Target, antibiotic biosynthesis monooxygenase from a Dehalococcoidia bacterium: MFVATNKLRTKKGRGHELEERFQRRSGVEQQEGFLGFEMWKLENTFAHEEYLIVTRWESKKAHHLWTRSEAFRSAHSGPRPDFLEGHPEFGGYDVRAASAPKRSLSV

Starting nanobody, numbered sequentially along the chain: DVQLVESGGGVVQPGGSLRLSCVASGYTFSPFIMGWYRQAPGKEREKVAHIYFDGYTDYADSAKGRFTISRDESKNTVYLQMNSLRPEDTAAYYCRAKLSYYDPPYWGQGTLVTVSS

Computed backbone of the complex, before any changes:
């Protein structure tokens, strides 16, 4: 299992504008090997607001195919939003350990 | 500040080889994609090669089998090995960095490659 992260920072008080942009469909949910999307907001920040955009994949190959797709290109075209601060940071993670609750809940 | 500095351009005869280097600075994490682009006089800038954060590479059709992109993470440097050079490869070659999904790309100032007899 592979996890891709993008760390984004917004100007103080403008994090909701980033959250609104991620309510739109990007076509990632239809990609082969896609396992899930989450947006995490870092607690207790003062100078800015900070988010981690997390996508989970069956494999690194599945993620790589997504990043070369037209859906990816279309979702990531356009100007940088003015509420962003600094440089977004990419991370790619190979999942080495995981566990689940004793009873799984269907989503 | 993100900075990309290309080097290794020059004049070479057809069939010759050059190795371009791009030294990157101004960030503390591995970029999502590094790449080489080129622009001949009067033409649009075009992709030559990409290298992804995980070492995956792809090439323009014009470069396949002749050019190789590689990197040295300890030196924060990306290379383009260009073999079997042709007059049509004459261009300014630009290093490109895309740090994440959400930033626009960063560009170097370019290095000139001239292939002539």
């Amino acid at each position: 299992m592979f996890v891709a992260t993008n760390k984004l920072r917004t100007k103080k008080g403008r994090g909701h504008e980033l959250e609104e942009r991620f309510q739109r469909r990007s076509g990632v949910e239809q990609q082969e090997g896609f396992l899930g999307f989450e947006m995490w907001k870092l607690e207790n920040t003062f100078a800015h607001e900070e988010y981690l955009i997390v996508t989970r994949w069956e494999s690194k190959k599945a993620h790589h195919l997504w990043t070369r797709s037209e859906a990816f290109r279309s979702a990531h075209s356009g100007p940088r939003p003015d509420f962003l601060e600094g440089h977004p940071e990419f991370g790619g993670y190979d999942v080495r350990a995981a566990s689940a609750p004793k009873r799984s809940l269907s989503v | 500040d993100v900075q990309l500095v290309e080097s290794g351009g020059g004049v070479v005869q057809p069939g010759g080889s050059l190795r371009l280097s791009c030294v990157a600075s101004g960030y503390t994490f591995s970029p999502f994609i590094m790449g080489w682009y080129r622009q001949a006089p009067g033409k649009e800038r075009e992709k030559v090669a990409h290298i992804y954060f995980d070492g995956y590479t792809d090439y323009a059709d014009s470069a396949k089998g002749r050019f190789t992109i590689s990197r040295d993470e300890s030196k924060n440097t990306v290379y383009l090995q260009m073999n079997s050079l042709r007059p049509e490869d004459t261009a300014a070659y630009y290093c490109r960095a895309k740090l994440s999904y959400y930033d626009p790309p960063y560009w170097g100032q370019g290095t000139l490659v001239t292939v002539s007899s």

All structures and outcomes here were computed predictions, and none was measured in a lab.

## Candidate 1: F32Q, D58N

In the starting design, which served as the first parent sequence, the binder's CDR1 residue Phe32 rested against target Thr67, Phe72 and Phe90, while its CDR2 residue Asp58 grazed target Arg68. The variant carrying F32Q and D58N was predicted to associate with the target less readily than the parent sequence. It could not be placed reliably. Swapping a ring for a polar amide beside the target's phenylalanines may have cost hydrophobic packing, but the two changes were not separated.

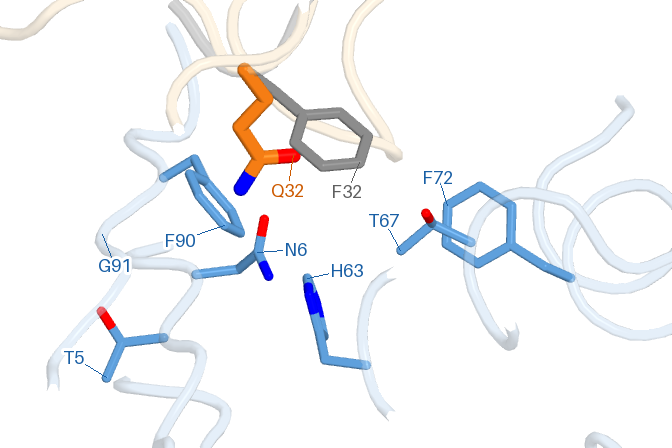
F32Q laid onto the parent's pose near target Thr67, Phe72 and Phe90, with the old side chain gray, the new one orange and target residues blue. Dashes in these pictures mark polar contacts in a single prediction; the description keeps to bonds found in a majority of the models.

## Candidate 2: Y56F, D58Y

Both changes fell in CDR2, where binder Tyr56 leaned on target His64 and binder Asp58 lay at the edge of target Arg68. Relative to the parent sequence, the pair did not appreciably alter the predicted association, and it was not kept. Binder Phe56 still met target His64, as did binder Asp54 now, while binder Tyr58 only brushed target Arg68. The hydroxyl at position 56 therefore seemed dispensable here.

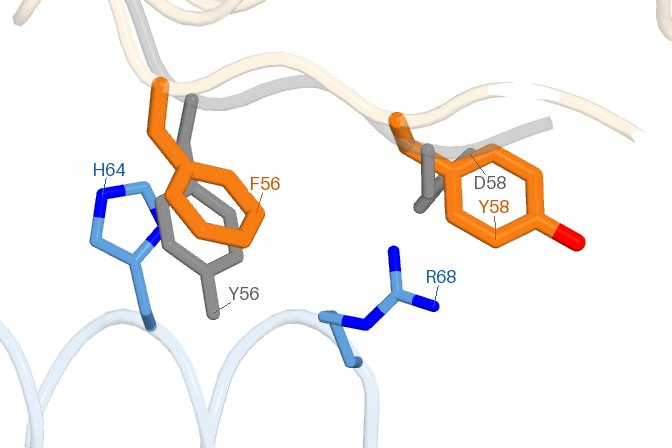
Y56F and D58Y beside target His64 and Arg68.

## Candidate 3: Y52L, Y102K

The binder's Tyr52 in CDR2 lay against target His64 and Arg68, and its Tyr102 in CDR3 sat among target Asn6, Leu8, Phe22 and His76. Y52L with Y102K was expected to leave the binder holding the target far less tightly, and both were dropped. No dependable bound structure emerged. Aromatic packing was removed at both sites, and a charged lysine plausibly suited the largely nonpolar surroundings of position 102 poorly.

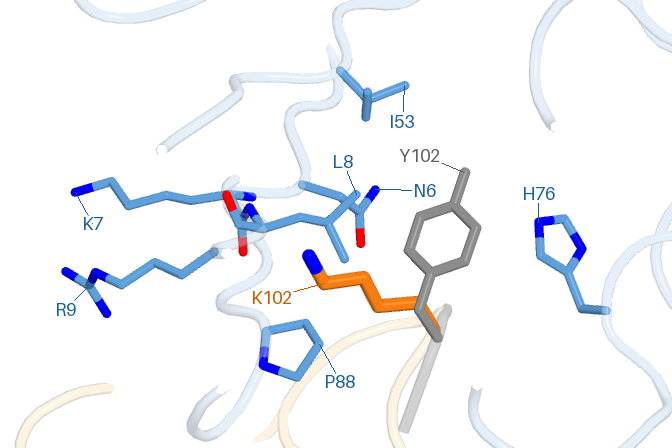
Y102K laid onto the parent's pose near target Asn6, Leu8, Ile53 and His76.

## Candidate 4: F53Y

This change added a hydroxyl to binder Phe53, a CDR2 residue touching target Phe2, Phe90 and Gly92. Against the parent sequence, the predicted binding outcome was a wash, so the parent stayed. The tyrosine kept the contacts with target Phe2 and Phe90, and binder Asp1 gained a hydrogen bond to target His87. The ring common to both residues probably did most of the work.

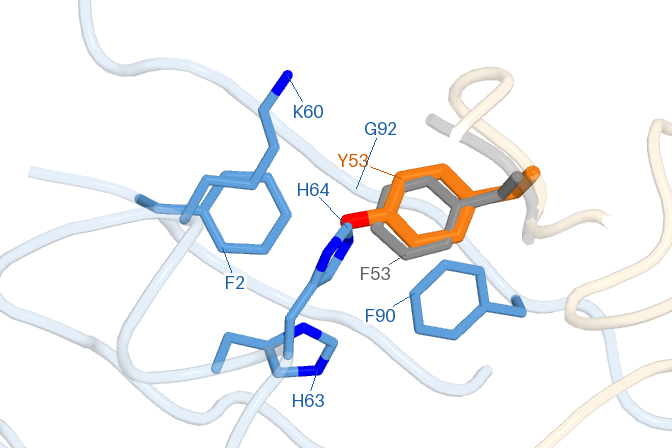
F53Y with target Phe2, Phe90 and Gly92.

## Candidate 5: Y52K, D58S

Lysine replaced binder Tyr52, which had contacted target His64 and Arg68, and serine replaced binder Asp58, which had scarcely reached that arginine. According to the structural model, the pair greatly decreased binding, and it was discarded. The binder's position was left uncertain. Losing a ring while making CDR2 more positive next to target Arg68 was a plausible cause.

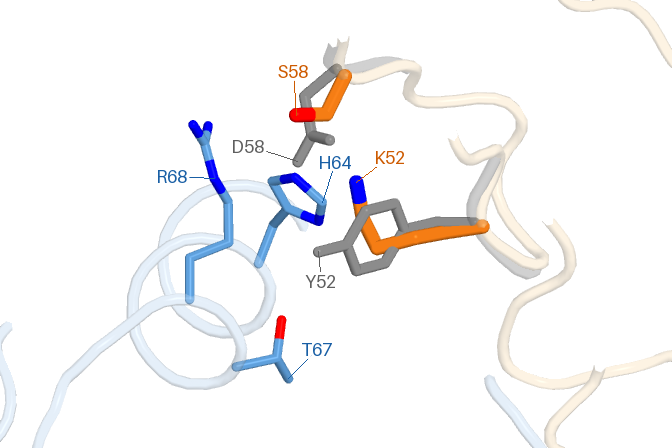
Y52K and D58S laid onto the parent's pose near target His64, Thr67 and Arg68.

## Candidate 6: Y52M, L99Q

Here binder Tyr52, the partner of target His64 and Arg68, became methionine, and binder Leu99, a CDR3 residue resting on target His87, became glutamine. With these changes predicted binding suffered, and the parent sequence stood. New contacts could not be assigned with confidence. A flexible methionine may have been a poor substitute for a flat ring, though the polar glutamine could also have been responsible.

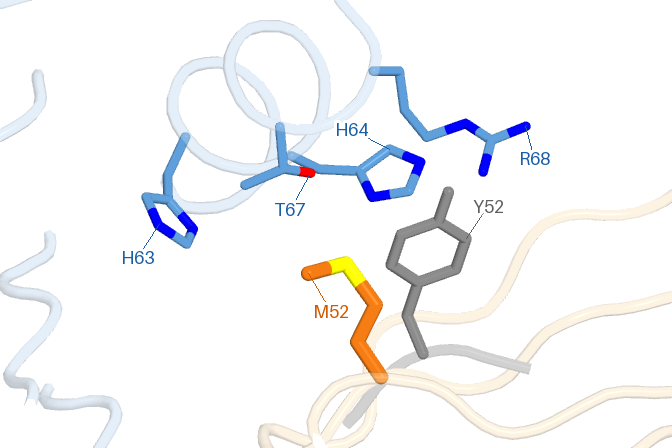
Y52M near target His64, Thr67 and Arg68.

## Candidate 7: P104R

Binder Pro104 in CDR3 lay against target Arg80. The P104R variant was predicted to associate about as readily as the parent sequence and was not carried forward. The new arginine found no lasting partner, while binder Tyr102 picked up target Ile53. The proline's contact apparently mattered little, or the added packing made up for it.

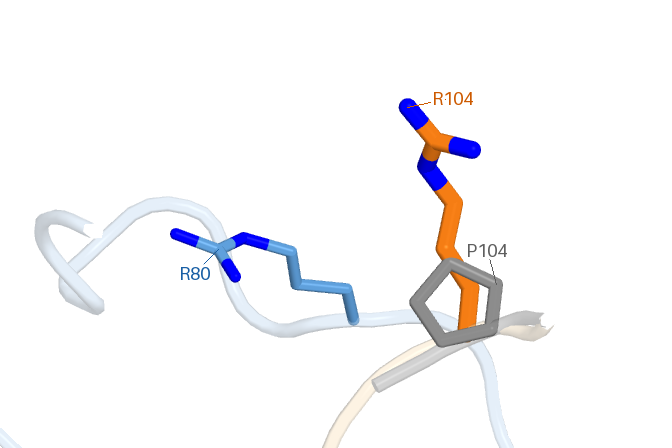
P104R beside target Arg80.

## Candidate 8: F29R, Y101W

Binder Phe29 in CDR1 touched target Glu89. Binder Tyr101 in CDR3 nestled among target Asn6, Phe72, His76 and Phe90, hydrogen bonding to target His63 and, through the backbone, to Asn6. Relative to the parent sequence, F29R with Y101W weakened the predicted association, and the pair was set aside. There was no trustworthy pose to inspect. Tryptophan is bulkier than tyrosine and lacks its hydroxyl, so it may have fitted poorly, but its share of the loss was unknown.

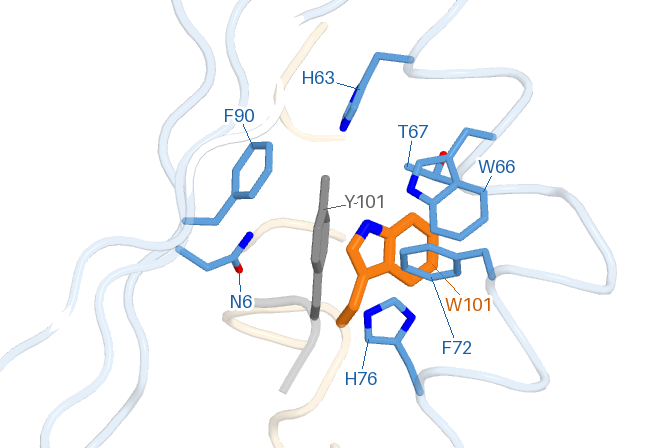
Y101W laid onto the parent's pose among target Asn6, His63, Phe72 and Phe90.

## Candidate 9: Y52L, S100V

Leucine again replaced binder Tyr52, next to target His64 and Arg68, this time with valine replacing binder Ser100, a CDR3 residue against target Pro88. The pair was expected to leave the binder less tightly bound and was not kept. Its contacts remained unresolved. The loss was smaller than in candidate 3, which shared Y52L, suggesting that Y102K was more costly than S100V.

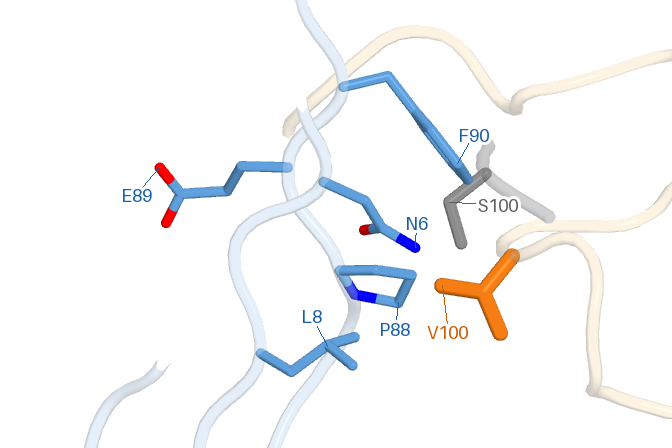
S100V near target Asn6, Pro88 and Phe90.

## Candidate 10: F29R

This candidate changed only binder Phe29, which had leaned on target Glu89. Compared with the parent sequence, the computed binding outcome was a loss, and the parent stayed. The variant had no well-defined placement. Although arginine can pair with glutamate, any such attraction apparently failed to make up for the missing ring in this background.

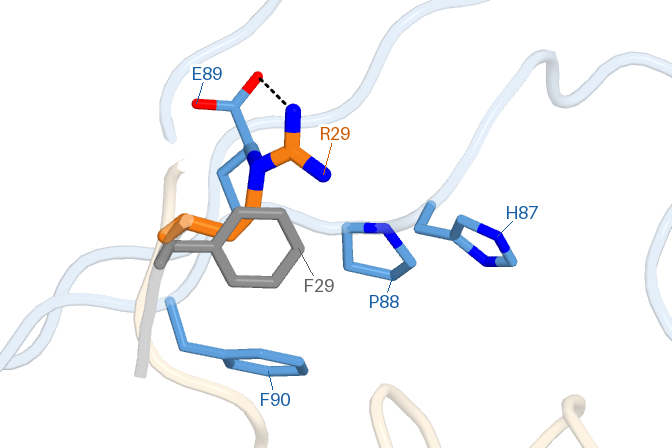
F29R near target His87, Pro88, Glu89 and Phe90.

## Candidate 11: Y52T

Threonine took the place of binder Tyr52, which had spanned target His64 and Arg68. According to the structural model, Y52T decreased binding, and it was dropped. No reliable complex was obtained, but this lone change showed that the position mattered. Together with the leucine, lysine and methionine variants, it suggested that this target helix preferred a broad aromatic face.

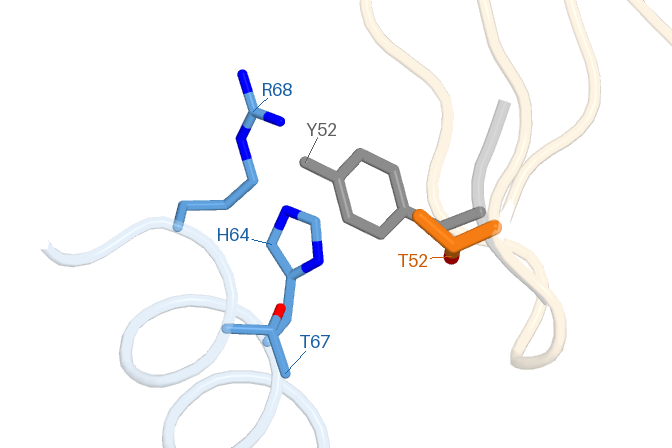
Y52T beside target His64, Thr67 and Arg68.

## Candidate 12: F29R, D103L

F29R, at the binder position facing target Glu89, was combined with D103L in CDR3. Binder Asp103 had formed a salt bridge with target Arg80, hydrogen bonded to target His87 and touched target Pro88. For this pair predicted binding improved, and it became the parent sequence.

Binder Leu103 settled against target Leu8, Leu84 and Pro88, whereas binder Arg29 only skimmed the target strands around Glu89. Target His87 lost its contacts with binder Tyr106 but gained binder Tyr27 and a backbone hydrogen bond from binder Gly26. Binder Leu99 also reached target Pro88. Since F29R alone had been unfavorable, D103L accounted for the reversal, probably because covering a hydrophobic patch was worth more than the aspartate's polar bonds.

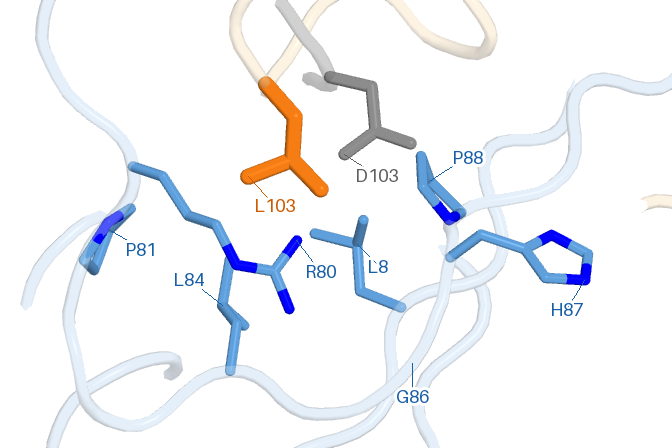
D103L among target Leu8, Arg80, Leu84 and Pro88.

## Candidate 13: K98L

Binder Lys98 in CDR3 made only glancing contact with target His76. The K98L variant was predicted to associate far more readily than the parent sequence, and it became the new parent, retaining F29R and D103L.

The leucine itself had no persistent target contact. Elsewhere, binder Phe32 gained target His63, binder Tyr106 hydrogen bonded to target Arg80, and binder Tyr101 traded its backbone hydrogen bond to target Asn6 for a side-chain one. Binder Tyr52 and Phe53 lost their packing with target Arg68 and His63, respectively. These shifts did not clearly explain so large a gain. Removing a charge near the interface may have helped CDR3 settle.

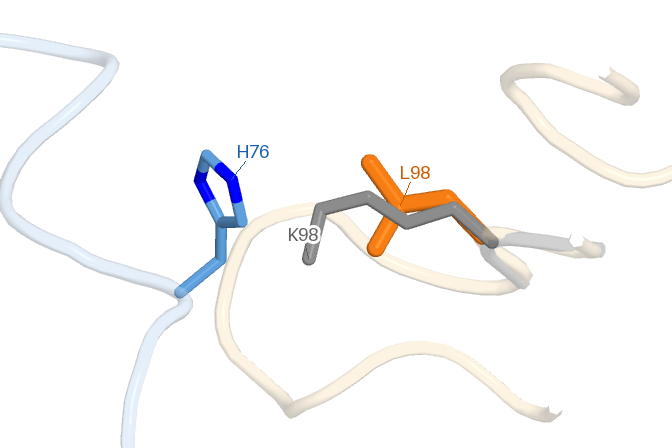
K98L with target His76.

## Candidate 14: S100R

In the new parent sequence, binder Ser100 hydrogen bonded to target Asn6 and sat against target Pro88. Relative to that parent, S100R greatly weakened the predicted association and was rejected. The binder could no longer be positioned with confidence. A long, charged side chain probably had no room where serine had fitted closely against the target.

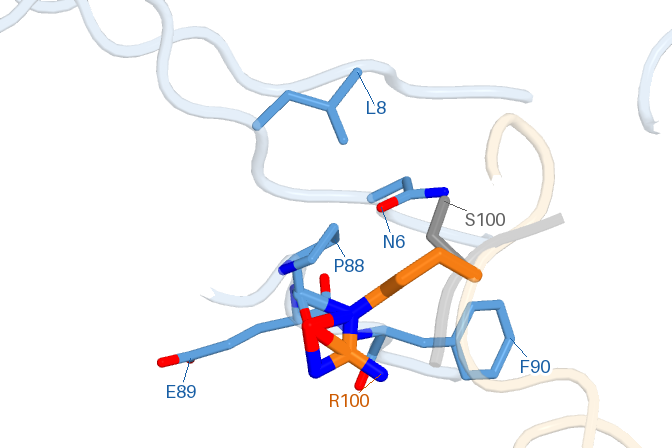
S100R near target Asn6, Leu8, Pro88 and Phe90.

## Candidate 15: R29E, S100T

Glutamate replaced binder Arg29, loosely in touch with target Glu89 and its neighbors, and threonine replaced binder Ser100, the partner of target Asn6 and Pro88. The pair was expected to leave the binder less tightly attached, and the parent sequence stood.

Binder Glu29 pressed against the like-charged target Glu89. Binder Thr100 touched target Asn6, Pro88, Glu89 and Phe90 but lacked serine's hydrogen bond. The backbone bond between binder Leu99 and target Phe90 disappeared, while binder Pro104 gained one to target Arg80. Charge repulsion, crowding at position 100 or both could have explained the loss.

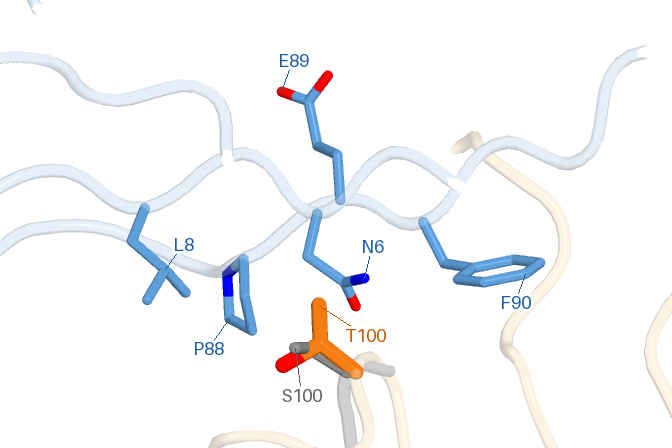
S100T among target Asn6, Pro88, Glu89 and Phe90.

## Candidate 16: F53W

This change enlarged binder Phe53, which rested on target Phe2 and Phe90. Next to the parent sequence, the modelled binding outcome was essentially even, and F53W was not adopted. Tryptophan kept those contacts and added target Lys60 and Gly92. Binder Arg29 closed on target Glu89, but binder Leu99 lost its backbone bond to target Phe90. The site seemed to accept a larger ring without rewarding it.

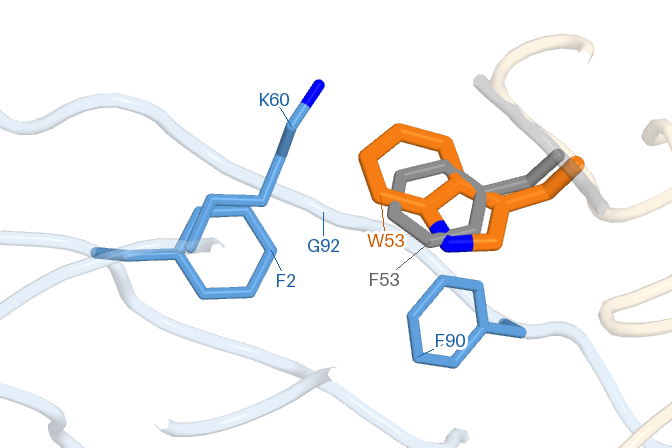
F53W with target Phe2, Lys60, Phe90 and Gly92.

## Candidate 17: F53V, Y101W

Binder Phe53 lay on target Phe2 and Phe90. Binder Tyr101 hydrogen bonded to target Asn6 and His63 in a pocket also lined by Trp66, Thr67, Phe72 and Phe90. According to the structural model, F53V with Y101W sharply decreased binding, and neither was kept. No credible arrangement was found. Valine may have left a gap while tryptophan overfilled the pocket, though neither change was tried alone.

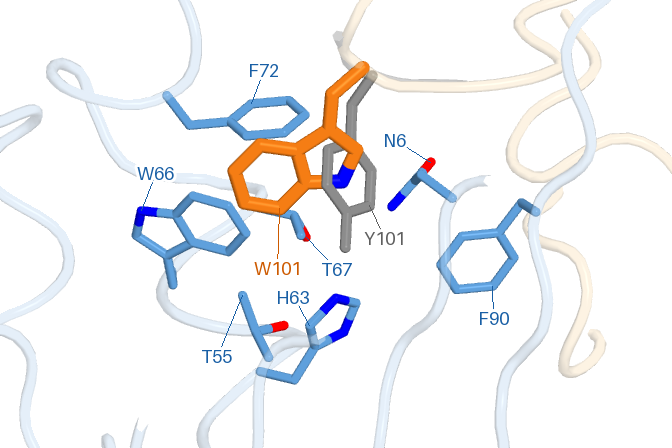
Y101W laid onto the parent's pose among target Asn6, His63, Trp66 and Phe72.

## Candidate 18: Y52F, F53Y

These changes removed the hydroxyl from binder Tyr52, against target His64, and added one to binder Phe53, against target Phe2 and Phe90. Predicted binding was essentially unaffected, and the parent sequence stayed. Binder Phe52 still met target His64, and binder Tyr53 lay on target Phe90 and Gly92. Binder Pro104 gained a backbone hydrogen bond to target Arg80 as binder Leu99 lost its own to target Phe90. The rings thus appeared to matter more than the hydroxyls.

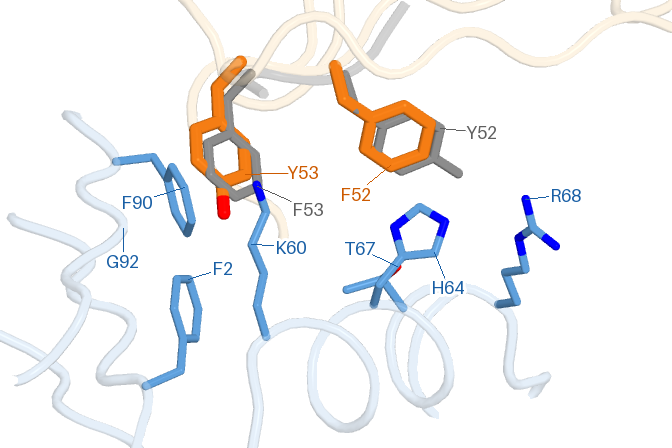
Y52F and F53Y with target Phe2, His64, Phe90 and Gly92.

## The final design

The best design was candidate 13, which carried F29R, K98L and D103L. It was predicted to bind far better than the starting nanobody, with moderate confidence in the modelled interface.

Final sequence: DVQLVESGGGVVQPGGSLRLSCVASGYTRSPFIMGWYRQAPGKEREKVAHIYFDGYTDYADSAKGRFTISRDESKNTVYLQMNSLRPEDTAAYYCRALLSYYLPPYWGQGTLVTVSS

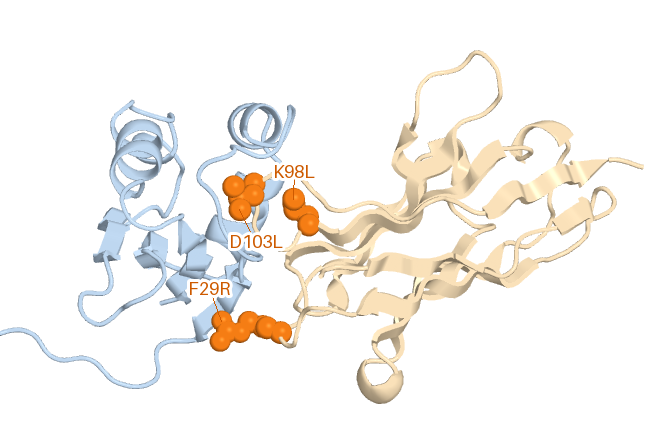
The whole final complex, with the target pale blue, the binder pale orange and the side chains that differ from the start as orange spheres.

## What the predictions favored

The predictions favored an interface built around the binder's CDR3. Its Tyr101 combined aromatic packing with hydrogen bonds to target Asn6 and His63, its Tyr102 covered target Phe22 and Ile53, and its small Ser100 bonded to target Asn6. Binder Leu99 paired with the backbone of target Phe90. Leucine was preferred to aspartate at binder position 103, facing target Leu8, Leu84 and Pro88, and to lysine at position 98, where the benefit seemed indirect.

Outside CDR3, the favored binders kept aromatic rings: phenylalanine at 32, tyrosine or phenylalanine at 52 against target His64, and phenylalanine, tyrosine or tryptophan at 53 against target Phe90. Binder positions 56, 58 and 104 showed some tolerance, and Arg29 was carried along without evidence that it helped by itself.

The predictions argued most directly against a nonaromatic residue at binder position 52 and a large, charged one at 100. On the weaker evidence of paired changes, they also discouraged glutamine at 32 or 99, valine at 53, branched side chains at 100, tryptophan at 101, lysine at 102 and a negative charge at 29, opposite target Glu89.